# A minibinder against a YecA family protein

The target is a YecA family protein from Gammaproteobacteria.

Target sequence: MSNPLIQRYERWSSALELAHVMASAAELHGLIAGMLSAGVKADAKTLLPVLYDFLNDGQALPKELAYQVQQLIDATAASLEQSDFSFSLLVPSDDDSLFERLEALVEWSQAFLVGFAVQQTDLSLLAEDVREAIDQLTEVTRVDIHTVTDGSKNENEEAYFLVLEHVRMMVFCCFNEVGLKVSPLPAQGKTLH

Starting binder sequence: PSERTKELKEELIKKAENNPIFEKVESGEIFLGMFLRMFEFHAERIEAAYEGDEEKILEKLKELFETQLEQFKVDIKYLALMEEIRKKQ

Folding the sequences together gives this model.
Amino acid sequence: MSNPLIQRYERWSSALELAHVMASAAELHGLIAGMLSAGVKADAKTLLPVLYDFLNDGQALPKELAYQVQQLIDATAASLEQSDFSFSLLVPSDDDSLFERLEALVEWSQAFLVGFAVQQTDLSLLAEDVREAIDQLTEVTRVDIHTVTDGSKNENEEAYFLVLEHVRMMVFCCFNEVGLKVSPLPAQGKTLH
Amino acid sequence: PSERTKELKEELIKKAENNPIFEKVESGEIFLGMFLRMFEFHAERIEAAYEGDEEKILEKLKELFETQLEQFKVDIKYLALMEEIRKKQ
Repeated sequence: MSNPLIQRYERWSSALELAHVMASAAELHGLIAGMLSAGVKADAKTLLPVLYDFLNDGQALPKELAYQVQQLIDATAASLEQSDFSFSLLVPSDDDSLFERLEALVEWSQAFLVGFAVQQTDLSLLAEDVREAIDQLTEVTRVDIHTVTDGSKNENEEAYFLVLEHVRMMVFCCFNEVGLKVSPLPAQGKTLH
Repeated sequence: PSERTKELKEELIKKAENNPIFEKVESGEIFLGMFLRMFEFHAERIEAAYEGDEEKILEKLKELFETQLEQFKVDIKYLALMEEIRKKQ
């Protein structure tokens, strides 16, 4: 344990609950990551109205929660940009049950696809490997949680690790191939274009 | 980019193209393509970030390749698991 600002699933779940927002922390973060990976600008004026529509029936979040979400947007964008693959999904920790982690991972992936579709409405225009990444993420949303949890404890933990890391890499594929090309990094010395 | 950087990138690309992990699953060719495109995008960012420091660029490219290869080994394991699950159904 180290930095309390970055844990995480429980703290985000509590903040959403206190604000009477019915969405899960996984849905919140998945939507953000999906929009950013599709090229939506990493700024609150663009993302917050969309988040309000999907998560809070079009109503603005309380000011303090909206500020925390703004920070999450910024942190998510920054981690997706790093070449060290440091981006991680907001899902329950390894201390939580496998079922809770799998359920959240499926929710996260579903939300990612919804967020991605906000900007990328015609997938046929995307490169073959991006379409494959989307197909792989779609398959994750269709995973039968009971099938994955029928094995031994060690087999189930390995399966979860494989799915989680697979999702993370498919997100990087979408972001690198689509998000960076549509919504370039904030004003820094960019020499790639 | 320096001649040494170009040579290293080509060497690493060949190592990926010849890696047998991409032959273990039906979609392996597409995943190899994904690997190569992702490597090139990150390599370009590394070259820009460390412009003027060739030794750092070379170090970071090797780190990128190894990290990315380990991640794709996980992707291949995932694909193999899903094939086994479908076989049981």

The structures and binding effects described here are all inferred by computation, and none has been measured.

## The central patch and helix 4

Round 1 makes two mutations in the starting binder: M to I at position 38, on helix 3, and Q to L at position 71, on helix 4. M38 lies against the target's F85, M169, F172 and C173, while Q71 hydrogen-bonds to target R168 and touches M169.

The pair is expected to enhance affinity, so this variant becomes the incumbent, the design on which further mutations are made. I38 contacts target F85, F172 and N176, and L71 gives up the hydrogen bond to sit against F85 and M169. Leucine plausibly suits this greasy patch better than a polar amide does, but the round cannot divide the credit between the two mutations.

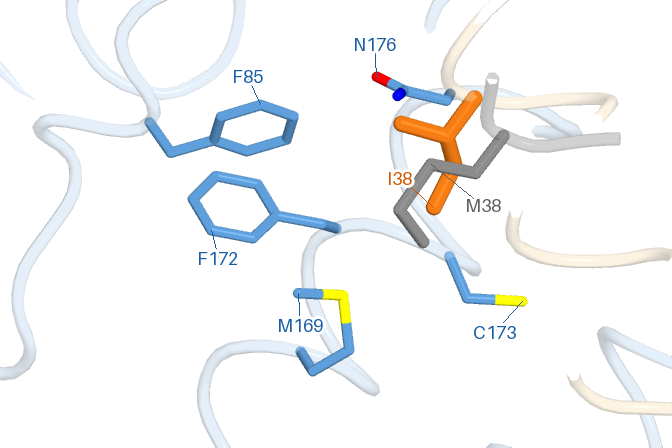
M to I at binder position 38, with the old side chain in gray, the new one in orange, and target F85, M169, F172, C173 and N176 in blue. Throughout, dashed lines are the polar contacts of just the one model drawn; the discussion ignores those that don't recur across predictions.

Round 2 combines L to F at position 71 with Y to E at position 78. L71 contacts target F85 and M169, and Y78, further along helix 4, rests on target L162, V163 and H166.

The variant comes out far behind in the prediction and is dropped. It cannot be placed reliably on the target, so there are no new contacts to read. Crowding by the larger ring at 71, a charge in place of the ring at 78, or both could be responsible.

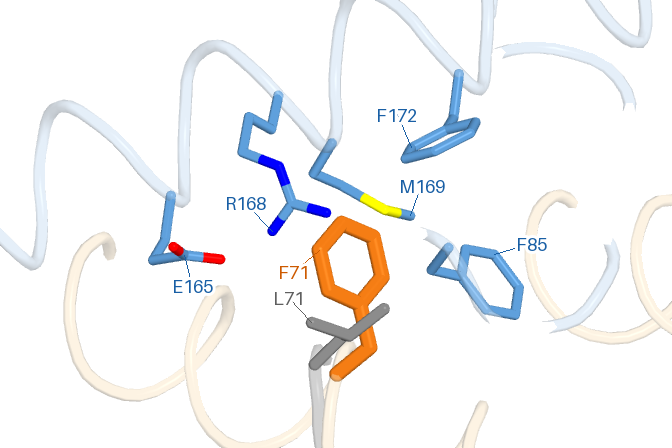
L to F at position 71, with target F85, E165, R168, M169 and F172.

In round 3 the only mutation is Y to Q at position 78, replacing the ring that covers target L162, V163 and H166 with a neutral amide.

This is expected to reduce affinity sharply, and Y78 stays. The binding geometry is again uncertain. Since glutamine carries no charge, the likely problem is the loss of a broad aromatic surface over two aliphatic side chains and a histidine.

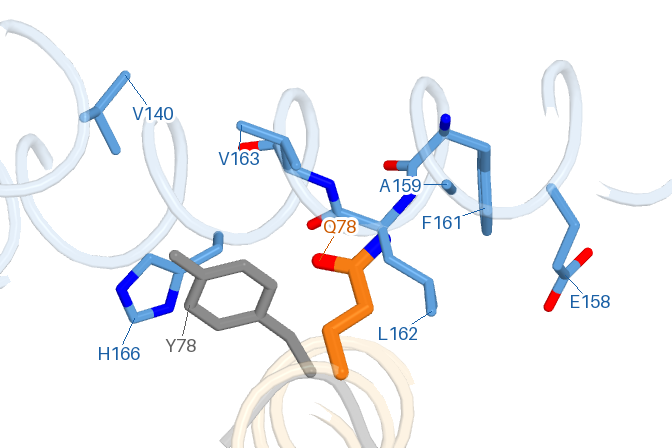
Y to Q at position 78, with the variant laid onto the earlier design's pose near target L162, V163 and H166.

Round 4 tries K to I at position 77. The lysine forms a salt bridge with target E158 and leans on L162.

Predicted affinity is about the same, and the incumbent stands. I77 keeps the L162 contact without the salt bridge. That ion pair may be worth little, as is common where water competes for the charges, or the more hydrophobic side chain may make up for it.

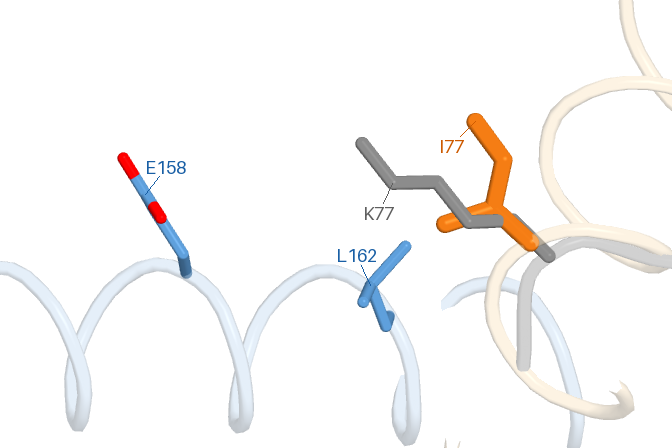
K to I at position 77, beside target E158 and L162.

Round 5 mutates L to S at position 79, where the binder's leucine touches target H166.

The prediction puts the serine variant far behind, so leucine is retained. S79 finds no stable partner on the target, and over on helix 3 the binder's F31 loses its contacts with target E132 and M170. That spread suggests that hydrophobic bulk at 79 helps hold the two binder helices in position against the target.

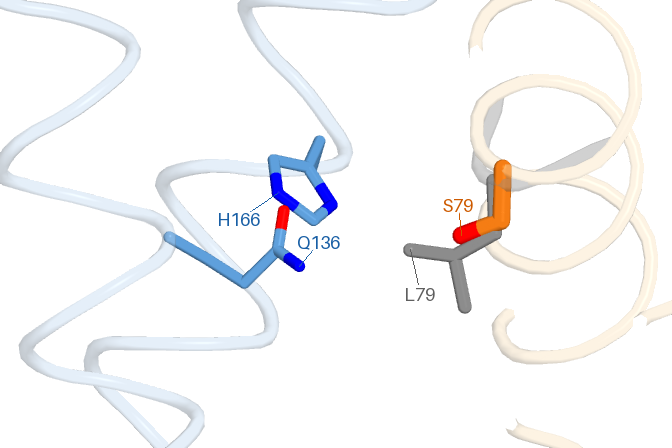
L to S at position 79, with target Q136 and H166.

Round 6 moves toward the start of helix 4 with L to K at position 64. L64 is one of several binder side chains gathered around target F85.

A large reduction in affinity is expected, and the mutation is discarded. K64 still touches F85 and even hydrogen-bonds to the backbone of target S83. However, binder R45 loses its salt bridge to target E81, and binder R37 and I38 lose packing against target D129 and N176, respectively. The new bond probably cannot repay the cost of bringing a charge into a nonpolar cluster and unsettling helix 3.

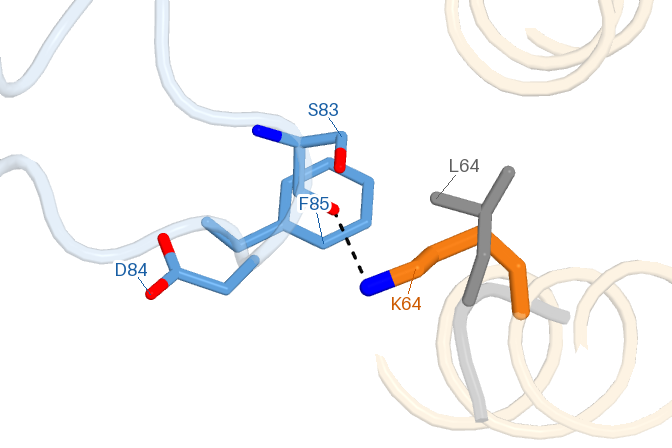
L to K at position 64, beside the target loop residues S83, D84 and F85.

## Helix 3 opposite target E132

Round 7 makes F to M at position 31. In the incumbent, this phenylalanine lies against target E132 and M170.

The two designs come out roughly level in the prediction, and the incumbent is kept. M31 only grazes E132 and no longer reaches M170, which suggests that the phenylalanine's packing contributes fairly little by itself.

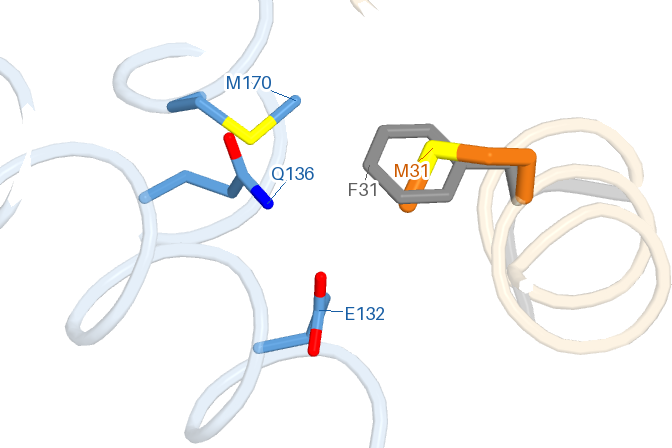
F to M at position 31, with target E132, Q136 and M170.

Round 8 tests F to Y at position 31, adding a hydroxyl to the same ring between target E132 and M170.

Tyrosine comes out ahead in the prediction and is carried forward. Y31 preserves both contacts and adds a hydrogen bond to E132. The likely advantage is that it offers the carboxylate a donor while keeping a nonpolar face for M170, something neither phenylalanine nor methionine can do.

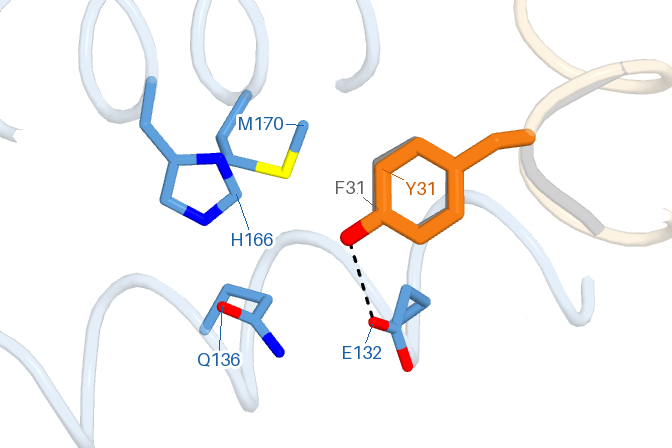
F to Y at position 31, with target E132, Q136, H166 and M170.

## The binding face of helix 4

Round 9 introduces L to F at position 79. In the new incumbent, L79 only brushes target Q136 and H166.

Affinity is expected to change little, and L79 remains. F79 packs more fully against both residues, and binder I38, F41 and D75 gain contacts with target C173, F175 and H166, respectively. Meanwhile binder Y31 loses target M170, and binder L71 loses M169, so gains and losses may cancel. Taken with the serine result, the position seems to need hydrophobic bulk without demanding a particular shape.

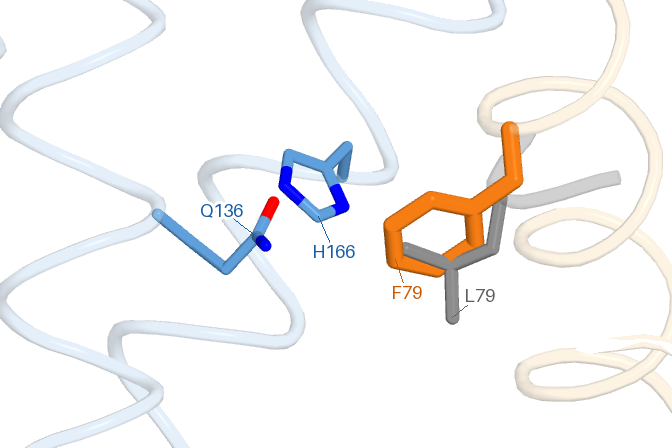
L to F at position 79, facing target Q136 and H166.

Round 10 pairs V to I at position 74 with D to Q at position 75. V74 touches target F161 and E165, while D75 hydrogen-bonds to target H166 and contacts M169.

The prediction is essentially a tie, and neither mutation is adopted. I74 has the same partners as valine, and Q75 keeps the aspartate's interactions while adding packing against H166. Elsewhere, binder M34 and I38 lose touch with target E132 and F172, respectively. A neutral hydrogen-bonding partner for H166 appears to be enough, at least alongside I74.

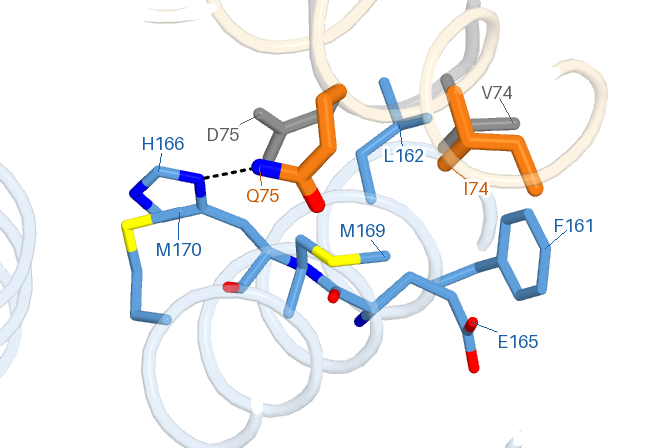
V to I at position 74 and D to Q at position 75, with target F161, E165, H166 and M169.

Round 11 makes Y to E at position 78 on its own. The tyrosine still spans target L162, V163 and H166.

This variant falls far behind the incumbent in the prediction and is set aside. E78 reaches L162 and H166 but misses V163. Binder D75 gains packing on H166, but binder V74 and K77 lose target F161 and L162, and the hydrogen bond from binder Y31 to target E132 disappears. With glutamine and glutamate both so costly, the simplest reading is that this site needs the ring's large, mostly nonpolar surface.

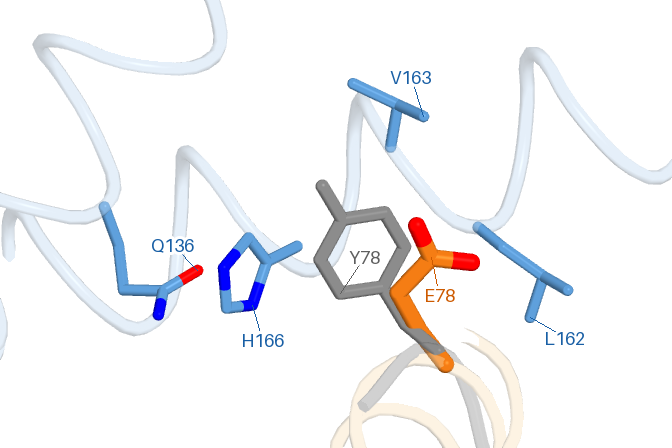
Y to E at position 78, with target Q136, L162, V163 and H166.

Round 12 changes two neighbours, T to Q at position 67 and Q to M at position 68. Both original side chains contact target F85.

No appreciable change in affinity is predicted, so the incumbent holds. Both replacements still touch F85, and Q67 also contacts target D84 and hydrogen-bonds to its backbone. Binder H42 gains a hydrogen bond to target S83, while binder R45 loses its salt bridge to E81. This looks like an even exchange of polar interactions along the target loop.

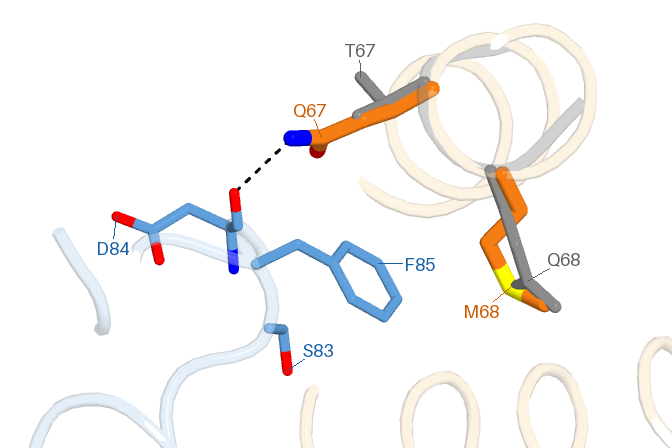
T to Q at position 67 and Q to M at position 68, beside target S83, D84 and F85.

## The middle of helix 3 and nearby position 71

Round 13 combines R to F at position 37 with L to V at position 71. R37 forms salt bridges with target D129 and E177, and L71 sits against target F85 and M169.

Together the mutations are expected to reduce affinity, and neither is kept. F37 lies against target E177 and K181 with no salt bridges. The shorter V71 reaches only F85, and binder H42 loses its own F85 contact. Either the ring among charged residues or the thinner central packing could explain the result.

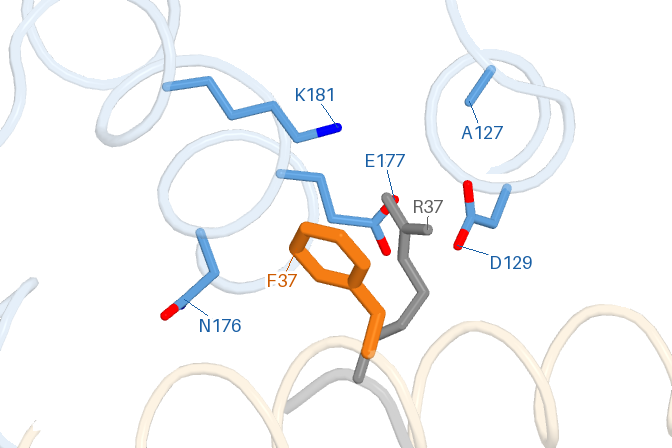
R to F at position 37, with target D129, N176, E177 and K181.

Round 14 tries R to P at position 37 alone, again removing the arginine that bridges target D129 and E177.

The variant comes out about even in the prediction, which leaves R37 in place. P37 touches only E177. Binder Y31 loses target E132, hydrogen bond included, and trades M170 for M169, while binder A49 and D75 gain contacts with target L192 and H166. The contacts do not readily explain why proline, which usually strains a helix, is tolerated. The result does suggest that the salt bridges, and even the Y31 hydrogen bond, can be compensated for.

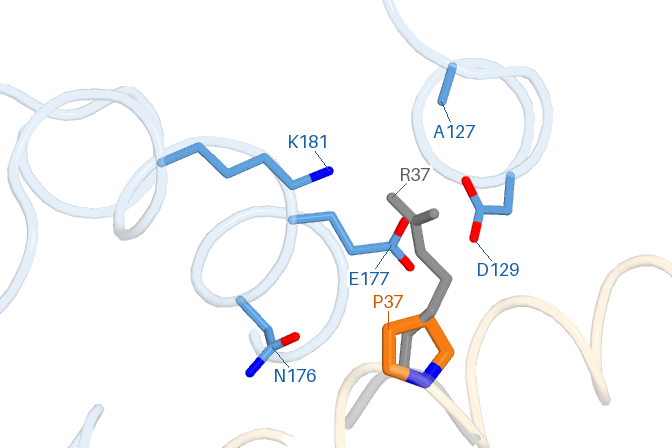
R to P at position 37, with target D129, N176, E177 and K181.

Round 15 makes L to M at position 71, putting a longer, more flexible side chain where leucine meets target F85 and M169.

Expected affinity hardly moves, and the incumbent keeps its leucine. M71 holds both contacts and extends to target F172, while binder V74 picks up target L162. The patch seems to accept either medium-sized hydrophobic residue, with methionine's extra reach perhaps offset by the cost of ordering it.

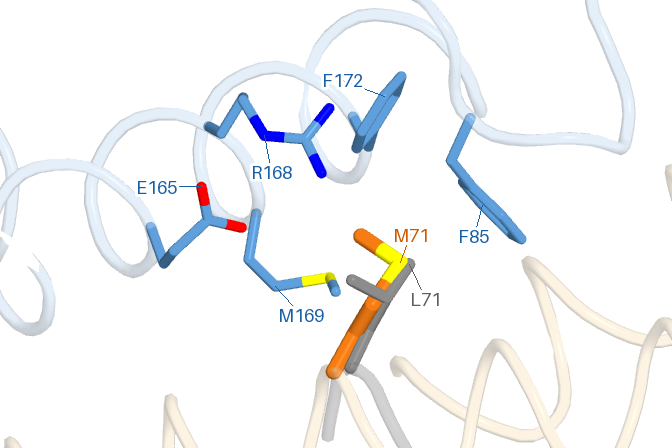
L to M at position 71, with target F85, M169 and F172.

Round 16 restores a starting residue with I to M at position 38. I38 contacts target F85, F172 and N176.

The prediction scarcely separates the two, so I38 stays. M38 touches F85, M169 and F172, and binder H42 gains a hydrogen bond to target S83. This points to L71 as the likelier source of the gain in round 1, although the comparison is now made with Y31 present.

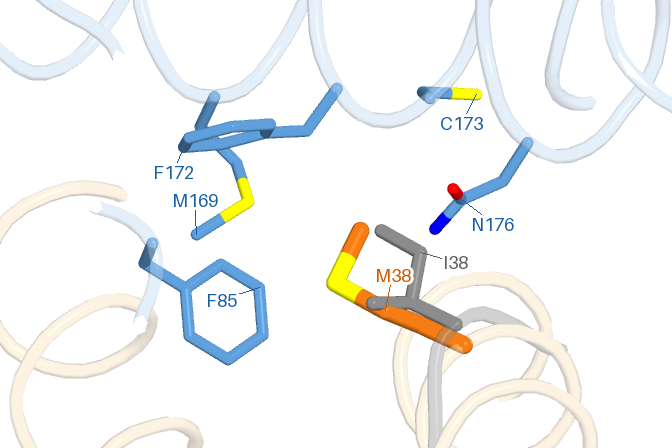
I to M at position 38, with target F85, M169, F172, C173 and N176.

Round 17 mutates F to N at position 41, where the binder's ring rests against target N176 and L180.

Asparagine is expected to enhance affinity, and this variant becomes the incumbent. N41 stays against N176 and hydrogen-bonds to both its side chain and its backbone. Binder H42 and R45 now contact target L180, and H42 bonds to S83, although binder M34, I38 and L71 lose target E132, F172 and M169, respectively. A small amide probably matches N176 better than a ring does, and may leave its neighbours room to approach L180.

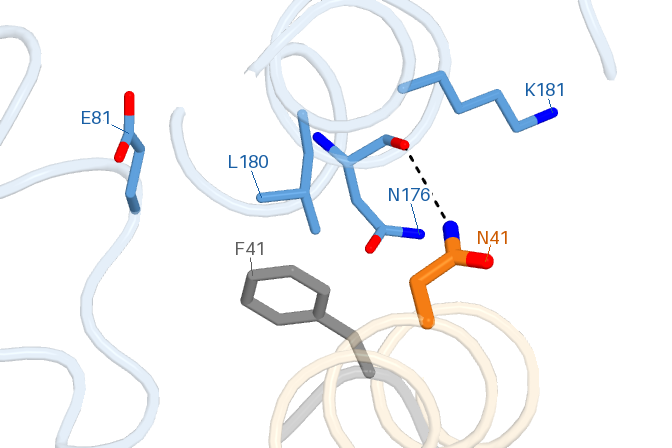
F to N at position 41, with target E81, N176, L180 and K181.

## The whole interface

The best design overall is the one from round 17, which comes out far ahead of the start in the prediction. It carries F to Y at position 31, M to I at position 38, F to N at position 41 and Q to L at position 71.

Final binder sequence: PSERTKELKEELIKKAENNPIFEKVESGEIYLGMFLRIFENHAERIEAAYEGDEEKILEKLKELFETQLELFKVDIKYLALMEEIRKKQ

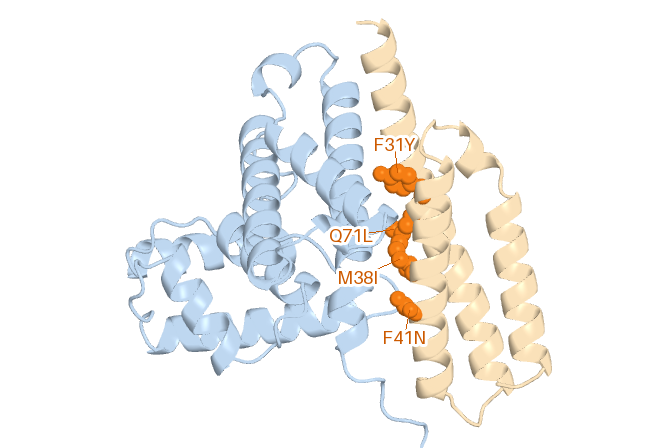
The whole final complex, with the target in pale blue, the binder in pale orange, and the side chains that differ from the start as orange spheres.

Against this target, the predictions favor a hydrophobic centre on binder helices 3 and 4, flanked by well-placed hydrogen bonds. Around target F85, that means leucine at 64, isoleucine or methionine at 38, and leucine or methionine at 71. They also favor tyrosine at 78, over target L162, V163 and H166, with a bulky hydrophobic neighbour such as leucine or phenylalanine at 79. On helix 3, the preferred polar partners are tyrosine at 31 for target E132 and asparagine at 41 for target N176.

Binder positions 67, 68, 74, 75 and 77 tolerate the substitutions tried, and the salt bridges from 37 appear dispensable, though phenylalanine there together with valine at 71 is disfavored. The changes most worth avoiding are lysine at 64, glutamine or glutamate at 78, and serine at 79. Each puts a polar or charged group in place of a large packing side chain, and each is predicted to cost a great deal of affinity.